Antibody variants against a DUF1876 domain-containing protein

The target was a DUF1876 domain-containing protein from Streptomycetaceae, or one domain of it: MTSPTIPAPLQAKRWSLTIDLFEEGDDTRAHAVLETAERTLEGNGSSHRNPHDLAIADIGDEYAAGRALIELGRQLLRAGMVDAAAEEDGRFG

The starting binder was an antibody Fv: VH: QVQLVQSGAEVKKPGSSVKVSCKASGGTFSDYVIHWVRQAPGQGLEWIGRINPFGDLINYNQKFKGRATITADKSTSTAYMELSSLRSEDTAVYYCARKSEFSSEGLDYWGQGTLVTVSS VL: QIQLTQSPSSLSASVGDRVTITCSASSSVLQLYWYQQKPGKAPKAWIYYASNLASGVPSRFSGSGSGTDYTLTISSLQPEDFATYYCQQSFKFPWTFGGGTKVEIK

Folding the sequences together gives this model.
């Protein structure tokens, strides 16, 4: 149950996300970089394409990028946990 | 393969300004983040700031706010760091540096360094 | 701003010795790096995310730690390991470096 509160004003923030892909033969590597006001976070992913397994030329890109984004998401959640712990330490001295 | 080539050494008087250039070549992408780091003689490394030319994102160490200006010219693949109101303690080697395009190994590529000497 | 305190500031050791350098952060970091710098040269990326060796770094180097306390270890010191080692955090702007640990070979 929440107490009655004055509505907070709208706050908007914009982050930047770049994914770079490097293809070498049947191997793809993806490097994702998230930039926020306070930091940058990175995630990496890779894939190895079996020739003609699905006859889809760019499936390696999606798998590598997807894995990079999952890793980045984990780093972002971990950063949130670290920030929360630091805020509590600051409140109790 | 990535190379960062900096402008040459400079001797400056207190109160003046210096502008160091850093030209990048050999990368797969032309728009990448450049960091500026300095090192006074016999001292450690000190981060000045960085610029991401994509989206015009710039971050400064507050120690240098108001004195340092970091810019980039994407058409020449050149970043610049200008430091004003120079003091003798600004005597240092100034480096530009960047990350590898394909890994998270930190600042993999460094310029050769630019010695800036501030003396009367 | 996150301060990084390295210890020791300098050390002198013999070839073959195990050397340990510490880095203590004023608050938790996730992105802790080590750089090697030889006199007159730019720094080289050495260890990233606390424990991963950069390309070309000999396997006698290792890194460990989490939260606020991190170490760089050289299992068997070699003459080419004479250098200053810096820790660096990229978790929060401004990026900060430790004060460095100068490793000298006896």
């Amino acid at each position: 149950m929440t107490s009655p509160t004055i509505p907070a004003p709208l706050q908007a923030k914009r982050w930047s996300l770049t994914i770079d892909l490097f293809e070498e033969g049947d191997d793809t590597r993806a490097h994702a970089v998230l930039e926020t006001a306070e930091r940058t976070l990175e995630g990496n992913g890779s894939s190895h394409r079996n020739p003609h397994d699905l006859a889809i030329a760019d499936i390696g890109d999606e798998y590598a990028a997807g894995r990079a984004l999952i890793e980045l998401g984990r780093q972002l959640l971990r950063a949130g946990m670290v920030d929360a712990a630091a805020e509590e330490d600051g409140r109790f001295g | 393969q990535v190379q960062l080539v900096q402008s040459g050494a400079e001797v400056k008087k207190p109160g003046s300004s210096v502008k160091v250039s850093c030209k990048a070549s050999g990368g797969t992408f032309s728009d990448y983040v450049i960091h500026w780091v300095r090192q006074a003689p016999g001292q450690g490394l000190e981060w000045i700031g960085r610029i991401n030319p994509f989206g015009d994102l710039i971050n400064y160490n507050q120690k240098f706010k108001g004195r340092a200006t970091i810019t980039a010219d994407k058409s020449t693949s050149t970043a610049y760091m200008e430091l004003s109101s120079l003091r003798s303690e600004d005597t240092a080697v100034y480096y530009c540096a960047r990350k590898s395009e394909f890994s998270s190994e930190g600042l993999d590529y460094w310029g050769q360094g630019t010695l800036v000497t501030v003396s009367s | 701003q996150i301060q990084l305190t390295q210890s020791p500031s300098s050390l002198s050791a013999s070839v073959g010795d195990r050397v340990t350098i510490t880095c203590s952060a004023s608050s938790s970091v996730l992105q802790l790096y080590w750089y090697q710098q030889k006199p007159g040269k730019a720094p080289k990326a050495w260890i990233y995310y606390a424990s991963n060796l950069a390309s070309g770094v000999p396997s006698r180097f290792s890194g460990s730690g989490s939260g606020t306390d991190y170490t760089l270890t050289i299992s068997s010191l070699q003459p080419e390991d004479f250098a200053t080692y810096y820790c660096q955090q990229s978790f929060k702007f401004p990026w900060t470096f430790g004060g460095g640990t100068k490793v000298e070979i006896k």

The site spanned the target's strands around Asp20, His31, Glu35 and Glu42, a loop carrying Glu38 and Arg39, and a helix bearing Arg78, Ala79 and Val82. VH lay mainly over the strands, and VL mainly over the loop and helix. Antibody residues are marked VH or VL, unmarked residues are the target's, and numbering is sequential along each chain. None of these antibodies was made or tested, so all structures and outcomes are predictions.

The first design combined VH Val33Ile with VL Phe91Tyr. The valine, in CDR-H1, only grazed Glu35, while the phenylalanine, in CDR-L3, lay against Arg39, Ala79 and Val82 and hydrogen-bonded to Arg39 through its backbone. The pair was predicted to bind far worse than the start and was dropped. No reliable placement on the target emerged, and this design alone could not separate the two mutations.

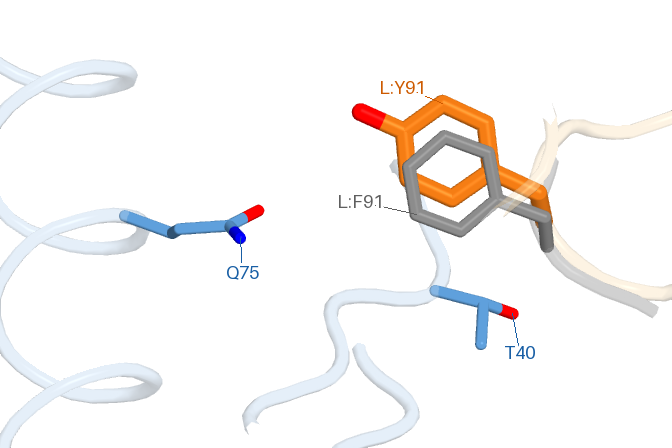
VL Phe91Tyr near target Thr40 and Gln75, with the old binder laid onto the new pose, the old side chain in gray, the new in orange and target residues in blue. The close-ups each come from a single predicted structure, whose polar contacts are dashed; the text goes by what most predictions agree on, which may be fewer bonds.

Next came VL Phe91Tyr alone, adding a hydroxyl to the ring that faced Arg39, Ala79 and Val82. Predicted binding was far worse, with no dependable pose. The tyrosine was thus enough to cause a large loss, perhaps because a polar group suited the nonpolar patch on the helix poorly.

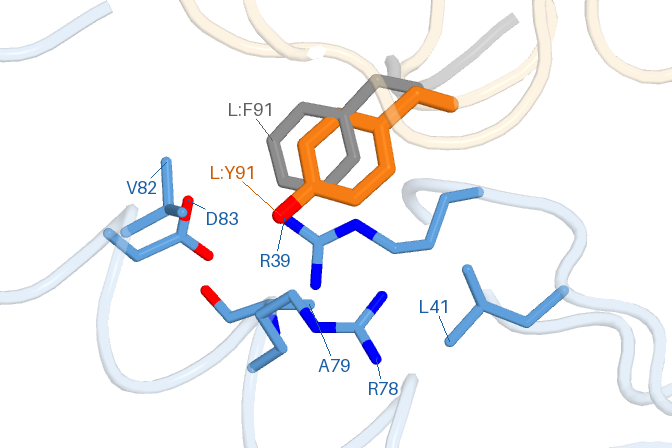
VL Phe91Tyr among target Arg39, Leu41, Ala79, Val82 and Asp83.

VH Ser104Arg replaced a CDR-H3 serine that hydrogen-bonded to Glu42 and Asn44. This design was predicted to bind worse than the start. Its contacts could not be assigned with confidence, but a flexible, charged side chain may have fitted this strand surface badly despite the acidic Glu42 nearby.

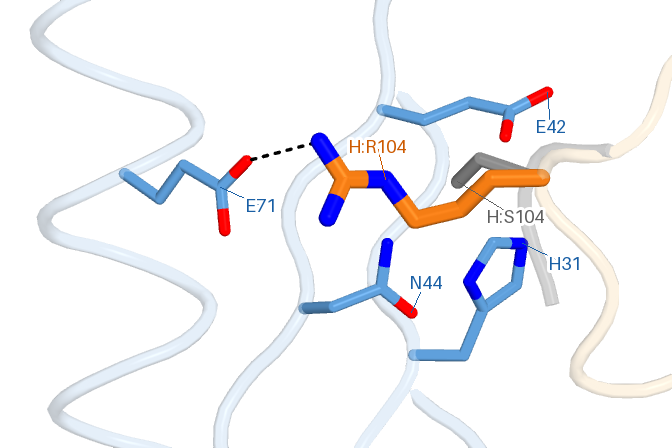
VH Ser104Arg with target His31, Glu42, Asn44 and Glu71.

In CDR-L1, VL Gln31Asn shortened a side chain that hydrogen-bonded to the backbone of Thr40. The prediction was for far worse binding, and the antibody's position was uncertain. Asparagine has the same amide on a chain one carbon shorter, so it may have been unable to reach the strand.

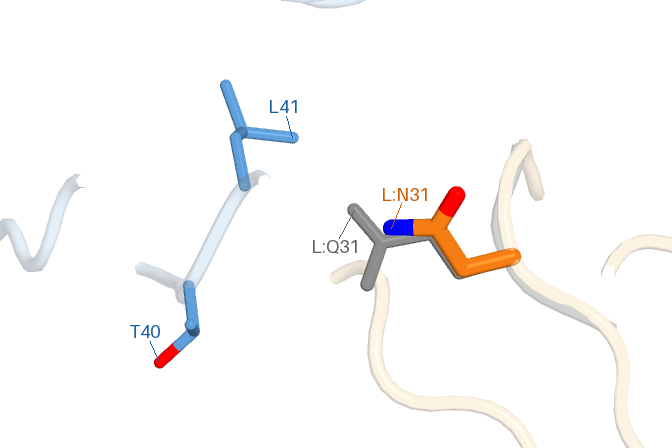
VL Gln31Asn beside target Thr40 and Leu41.

VH Phe102Asp changed a CDR-H3 residue whose ring rested on Phe22 and whose backbone bonded to Arg29. The design was predicted to bind far worse and gave no trustworthy pose. Removing the ring probably cost aromatic packing, and the new negative charge may have been unwelcome near Asp20.

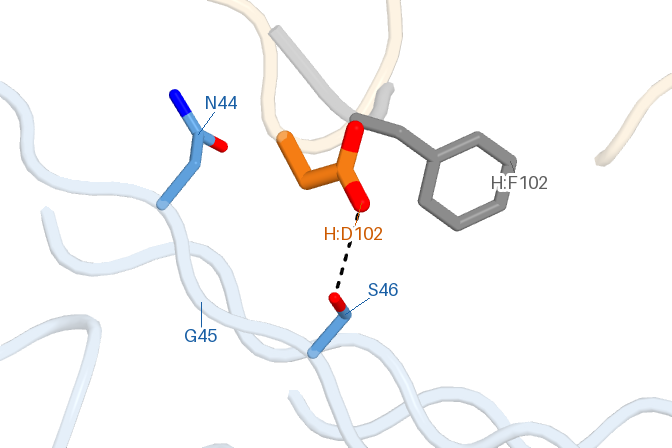
VH Phe102Asp with target Asn44, Gly45 and Ser46, the old binder laid onto the new pose.

VH Asn52Met and VL Leu30Tyr were introduced together. The asparagine, in CDR-H2, hydrogen-bonded to Glu35, and the leucine, in CDR-L1, sat against Arg78, Ala79 and Val82. Binding was computed to be far worse, leaving the start as the best design so far. The pose was too uncertain to interpret; a lost hydrogen bond, crowding at the helix or both could have been responsible.

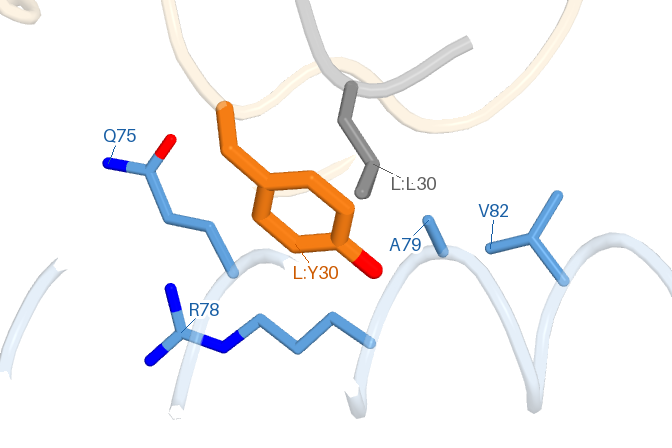
VL Leu30Tyr with target Gln75, Arg78, Ala79 and Val82.

VH Leu57Pro altered a CDR-H2 residue that leaned on Glu35. Predicted binding was about the same, and the leucine stayed. Proline still touched Glu35, while VH Arg50 gained a hydrogen bond to Thr40 and VH Asn52 lost its bond to Glu35. These changes may have offset each other.

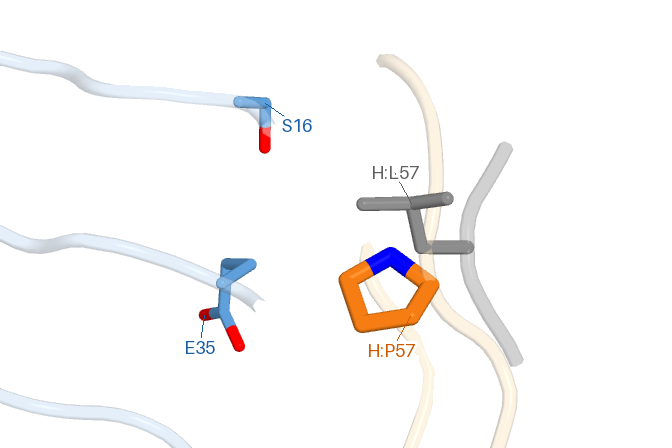
VH Leu57Pro near target Ser16 and Glu35.

In the same loop, VH Gly55Leu added a side chain where glycine had made no consistent contact with the target. This design was predicted to bind better and became the best design so far. The leucine settled against Ser16, and elsewhere VH Phe29 met Phe22 and VH Phe102 packed against Arg29. The gain plausibly came from covering unused strand surface, with help from the added contacts in other loops.

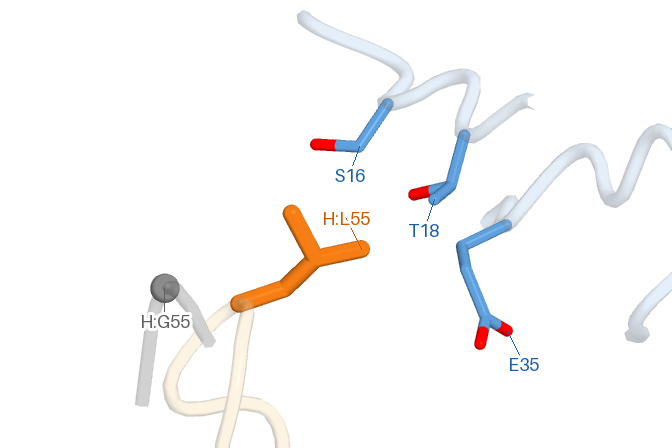
VH Gly55Leu with target Ser16, Thr18 and Glu35.

On that background, VH Glu101Arg reversed the charge of a CDR-H3 residue that touched Phe22 and made a backbone hydrogen bond to His31. Better binding was predicted, and the mutation was carried forward. The arginine formed a salt bridge with Asp20, suggesting that a positive charge suited this acidic spot better than a negative one. Contacts also shifted elsewhere: VH Leu55 reached Glu35, VL Ser28 reached Val82, VH Phe102 traded its packing against Arg29 for Asp20, and VH Phe29 left Asp20 and Phe22.

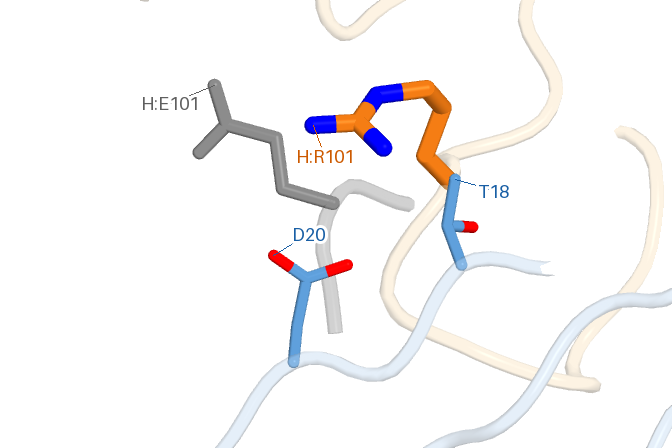
VH Glu101Arg with target Thr18 and Asp20, the old binder laid onto the new pose.

VL Phe91Gln put a flexible amide in place of the ring that covered Arg39, Ala79 and Val82. It was predicted to bind worse than the best design so far. Glutamine only brushed Arg39, giving up both the backbone hydrogen bond and the helix contacts. VL Lys92 formed a salt bridge with Asp83 but also approached the positively charged Arg39. The lost nonpolar packing was the likeliest cost.

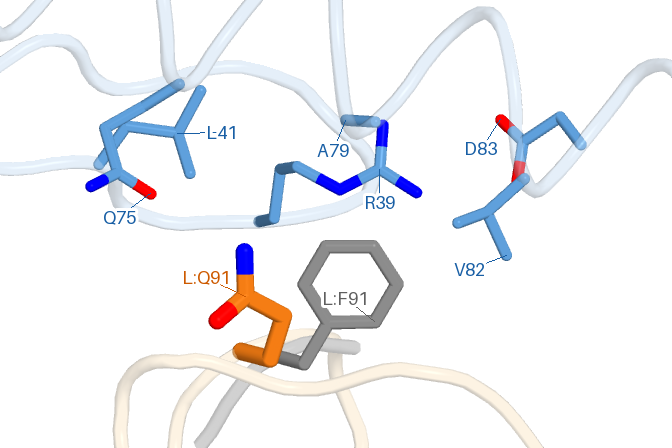
VL Phe91Gln among target Arg39, Leu41, Gln75, Ala79, Val82 and Asp83.

VH Ser103Thr added a methyl group to a CDR-H3 residue in faint contact with His31 and Glu42. The prediction hardly moved, so serine was retained. Threonine touched the same residues just as lightly, and VL Lys92 drew near Arg39. The extra methyl apparently found little to pack against.

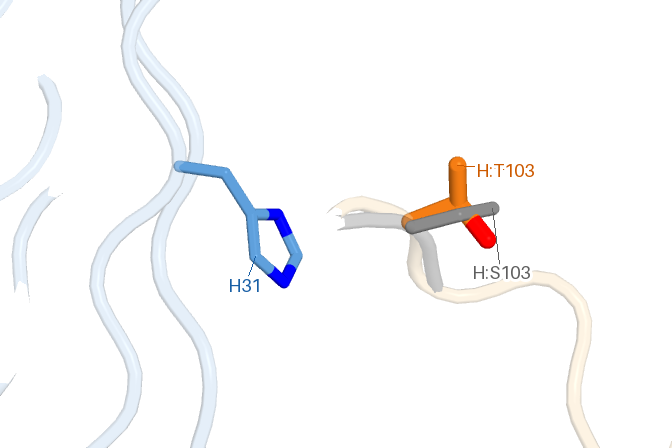
VH Ser103Thr beside target His31.

VL Phe91Tyr was then made in the design carrying VH Leu55 and VH Arg101, where the phenylalanine still lay against Arg39, Ala79 and Val82. The variant was predicted to bind worse and was set aside. Tyrosine kept the backbone bond to Arg39 and the helix packing, and added hydrogen bonds to Asp83 and the backbone of Ala79. However, it no longer packed against Arg39, and VL Lys92 came close to that residue's like charge. Burying a hydroxyl means stripping water from it, a cost the new bonds may not have repaid.

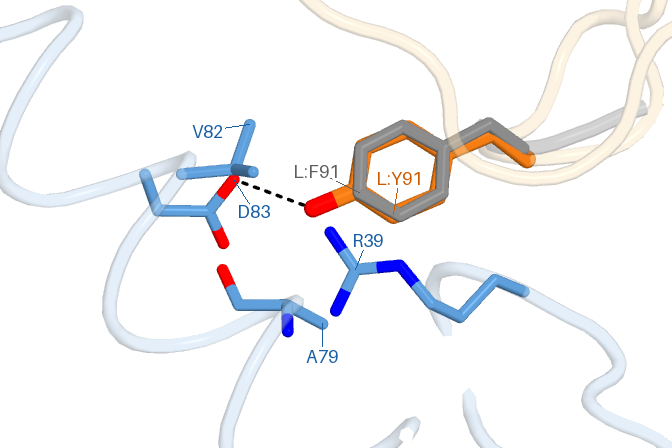
VL Phe91Tyr with target Arg39, Ala79, Val82 and Asp83.

VH Phe102Pro replaced the residue that now lay across Asp20 and Phe22 and bonded to Arg29 through its backbone. Predicted binding was far worse. Proline kept contact with Phe22 but lost Asp20 and the Arg29 bond, and VH Leu55 came away from Glu35. Proline lacks both an aromatic ring and a backbone NH, and it restricts loop shape. Together with the aspartate result, this suggested that the position depended on a broad ring and a well-placed backbone.

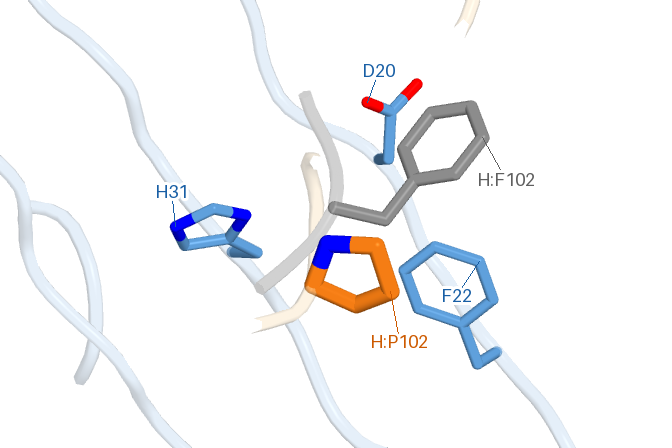
VH Phe102Pro with target Asp20, Phe22 and His31.

Next door, VH Ser103Tyr placed a large ring where serine had skimmed His31 and Glu42. The design was predicted to bind about as well as the best design so far and was not kept. Tyrosine packed against Arg29 and hydrogen-bonded to it, so the contacts alone did not explain the lack of improvement.

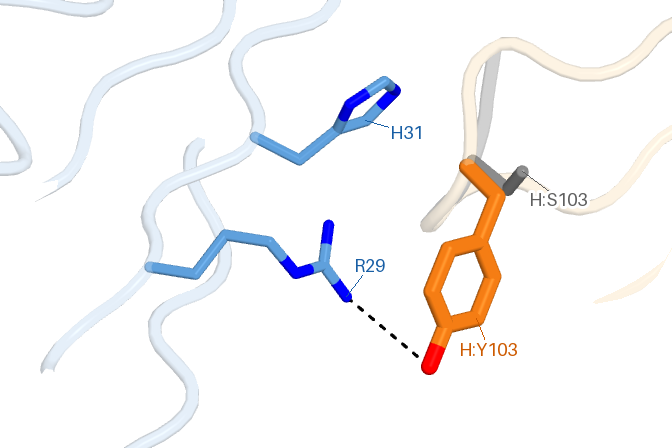
VH Ser103Tyr near target Arg29 and His31.

Another design paired VH Ser104Tyr with VL Lys92Leu. The serine hydrogen-bonded to Glu42 and Asn44, while the lysine, in CDR-L3, made only glancing contact with Glu38 and Arg39. The combination was predicted to bind better, and both mutations entered the best design so far. Tyrosine spread over His31, Glu42, Gly43 and Asn44 and bonded to the backbone of Asn44, while leucine rested on Glu38. VH Arg50 also gained a hydrogen bond to Thr40, and VH Leu55 exchanged Glu35 for Thr18. A flat, neutral ring may have suited the strands where arginine had not, and removing the lysine may have eased repulsion from Arg39. Neither mutation was tried alone, so the credit could not be divided.

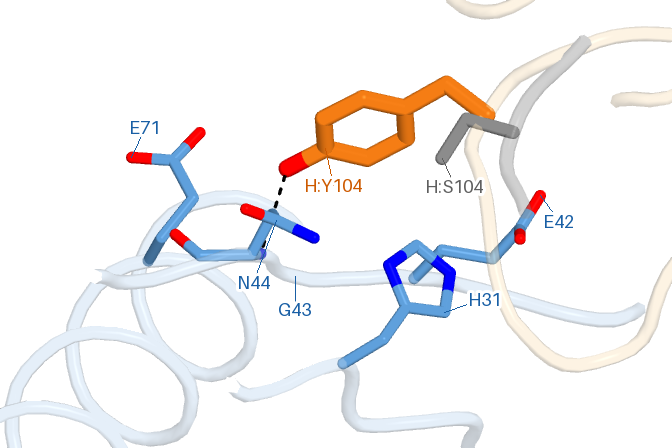
VH Ser104Tyr with target His31, Glu42, Gly43, Asn44 and Glu71.

VH Arg101Leu was combined with VL Phe93Tyr. The arginine formed the salt bridge to Asp20, and the phenylalanine, in CDR-L3, lay on Glu38 and Arg39 with a backbone-to-backbone hydrogen bond to Glu38. This pair was predicted to bind far worse, and no clear pose was obtained. Losing the salt bridge was a plausible cause, although the added hydroxyl could also have contributed.

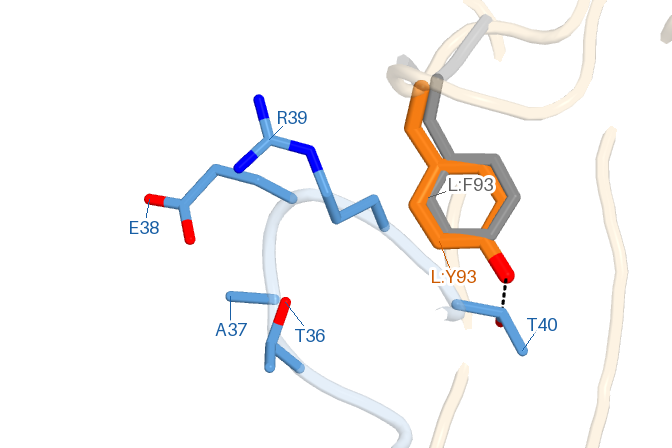
VL Phe93Tyr beside target Thr36, Ala37, Glu38, Arg39 and Thr40.

VL Phe93Glu exchanged that same ring, lying on Glu38 and Arg39, for an acidic side chain. The result was worse predicted binding. Glutamate preserved the backbone bond and the packing with Glu38 but lost Arg39, and the bond from VH Arg50 to Thr40 disappeared. The ring probably covered this loop better, and a negative charge beside Glu38 may have added a penalty.

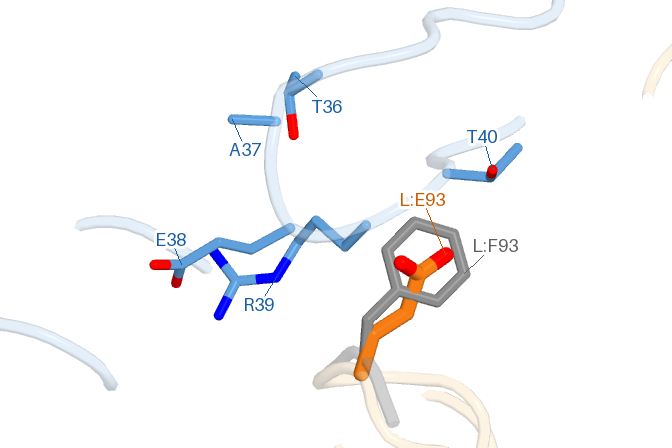
VL Phe93Glu with target Thr36, Ala37, Glu38, Arg39 and Thr40.

VL Ser28Thr enlarged a CDR-L1 residue that touched Val82. Predicted binding was essentially unchanged, and serine was kept. Threonine made the same contact, so its methyl group seemed to add little at this edge of the site.

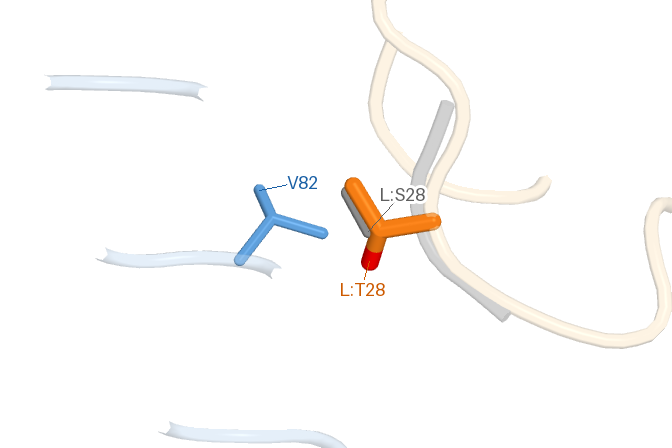
VL Ser28Thr beside target Val82.

The best design overall carried VH Gly55Leu, VH Glu101Arg, VH Ser104Tyr and VL Lys92Leu. It was predicted to bind far better than the start, with a confidently modelled interface.

Its sequence was: VH: QVQLVQSGAEVKKPGSSVKVSCKASGGTFSDYVIHWVRQAPGQGLEWIGRINPFLDLINYNQKFKGRATITADKSTSTAYMELSSLRSEDTAVYYCARKSRFSYEGLDYWGQGTLVTVSS VL: QIQLTQSPSSLSASVGDRVTITCSASSSVLQLYWYQQKPGKAPKAWIYYASNLASGVPSRFSGSGSGTDYTLTISSLQPEDFATYYCQQSFLFPWTFGGGTKVEIK

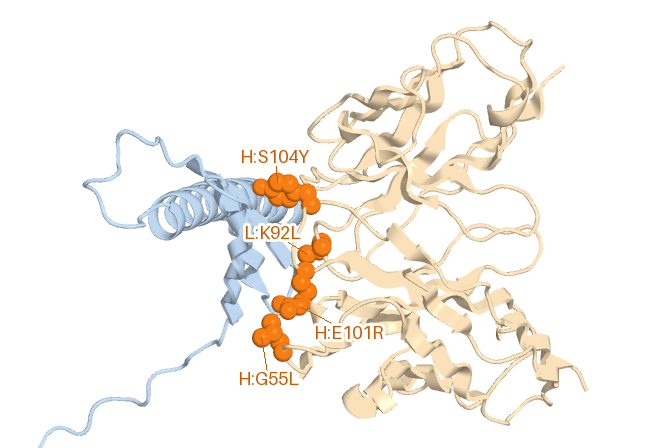
The whole final complex, with the target in pale blue, the binder in pale orange and the side chains that differ from the start as orange spheres.

Over the target's strands, the predictions favored a positive side chain at VH 101 facing Asp20, an aromatic ring at VH 102 against Phe22, and a leucine at VH 55 covering Ser16 and Thr18. Tyrosine at VH 104 and leucine at VL 92 were favored as a pair. Around these lay a polar network: VH Arg50 and VH Asn52 engaged Glu35, VH Lys99 and VL Tyr49 engaged Glu42, and VL Gln31 reached the backbone of Thr40. At the loop and helix, the predictions favored phenylalanine at VL 91 and VL 93, with VL Leu30 retained against Arg78 and Val82.

The changes to avoid, by these predictions, were polar side chains at VL 91, a shorter amide at VL 31, glutamate at VL 93, aspartate or proline at VH 102, and arginine at VH 104. The mutations tried at VH 57, VH 103 and VL 28 made little difference. Overall, predicted binding improved when the antibody covered more of the target and complemented its charges, while extra hydrogen bonds were no guarantee of a gain.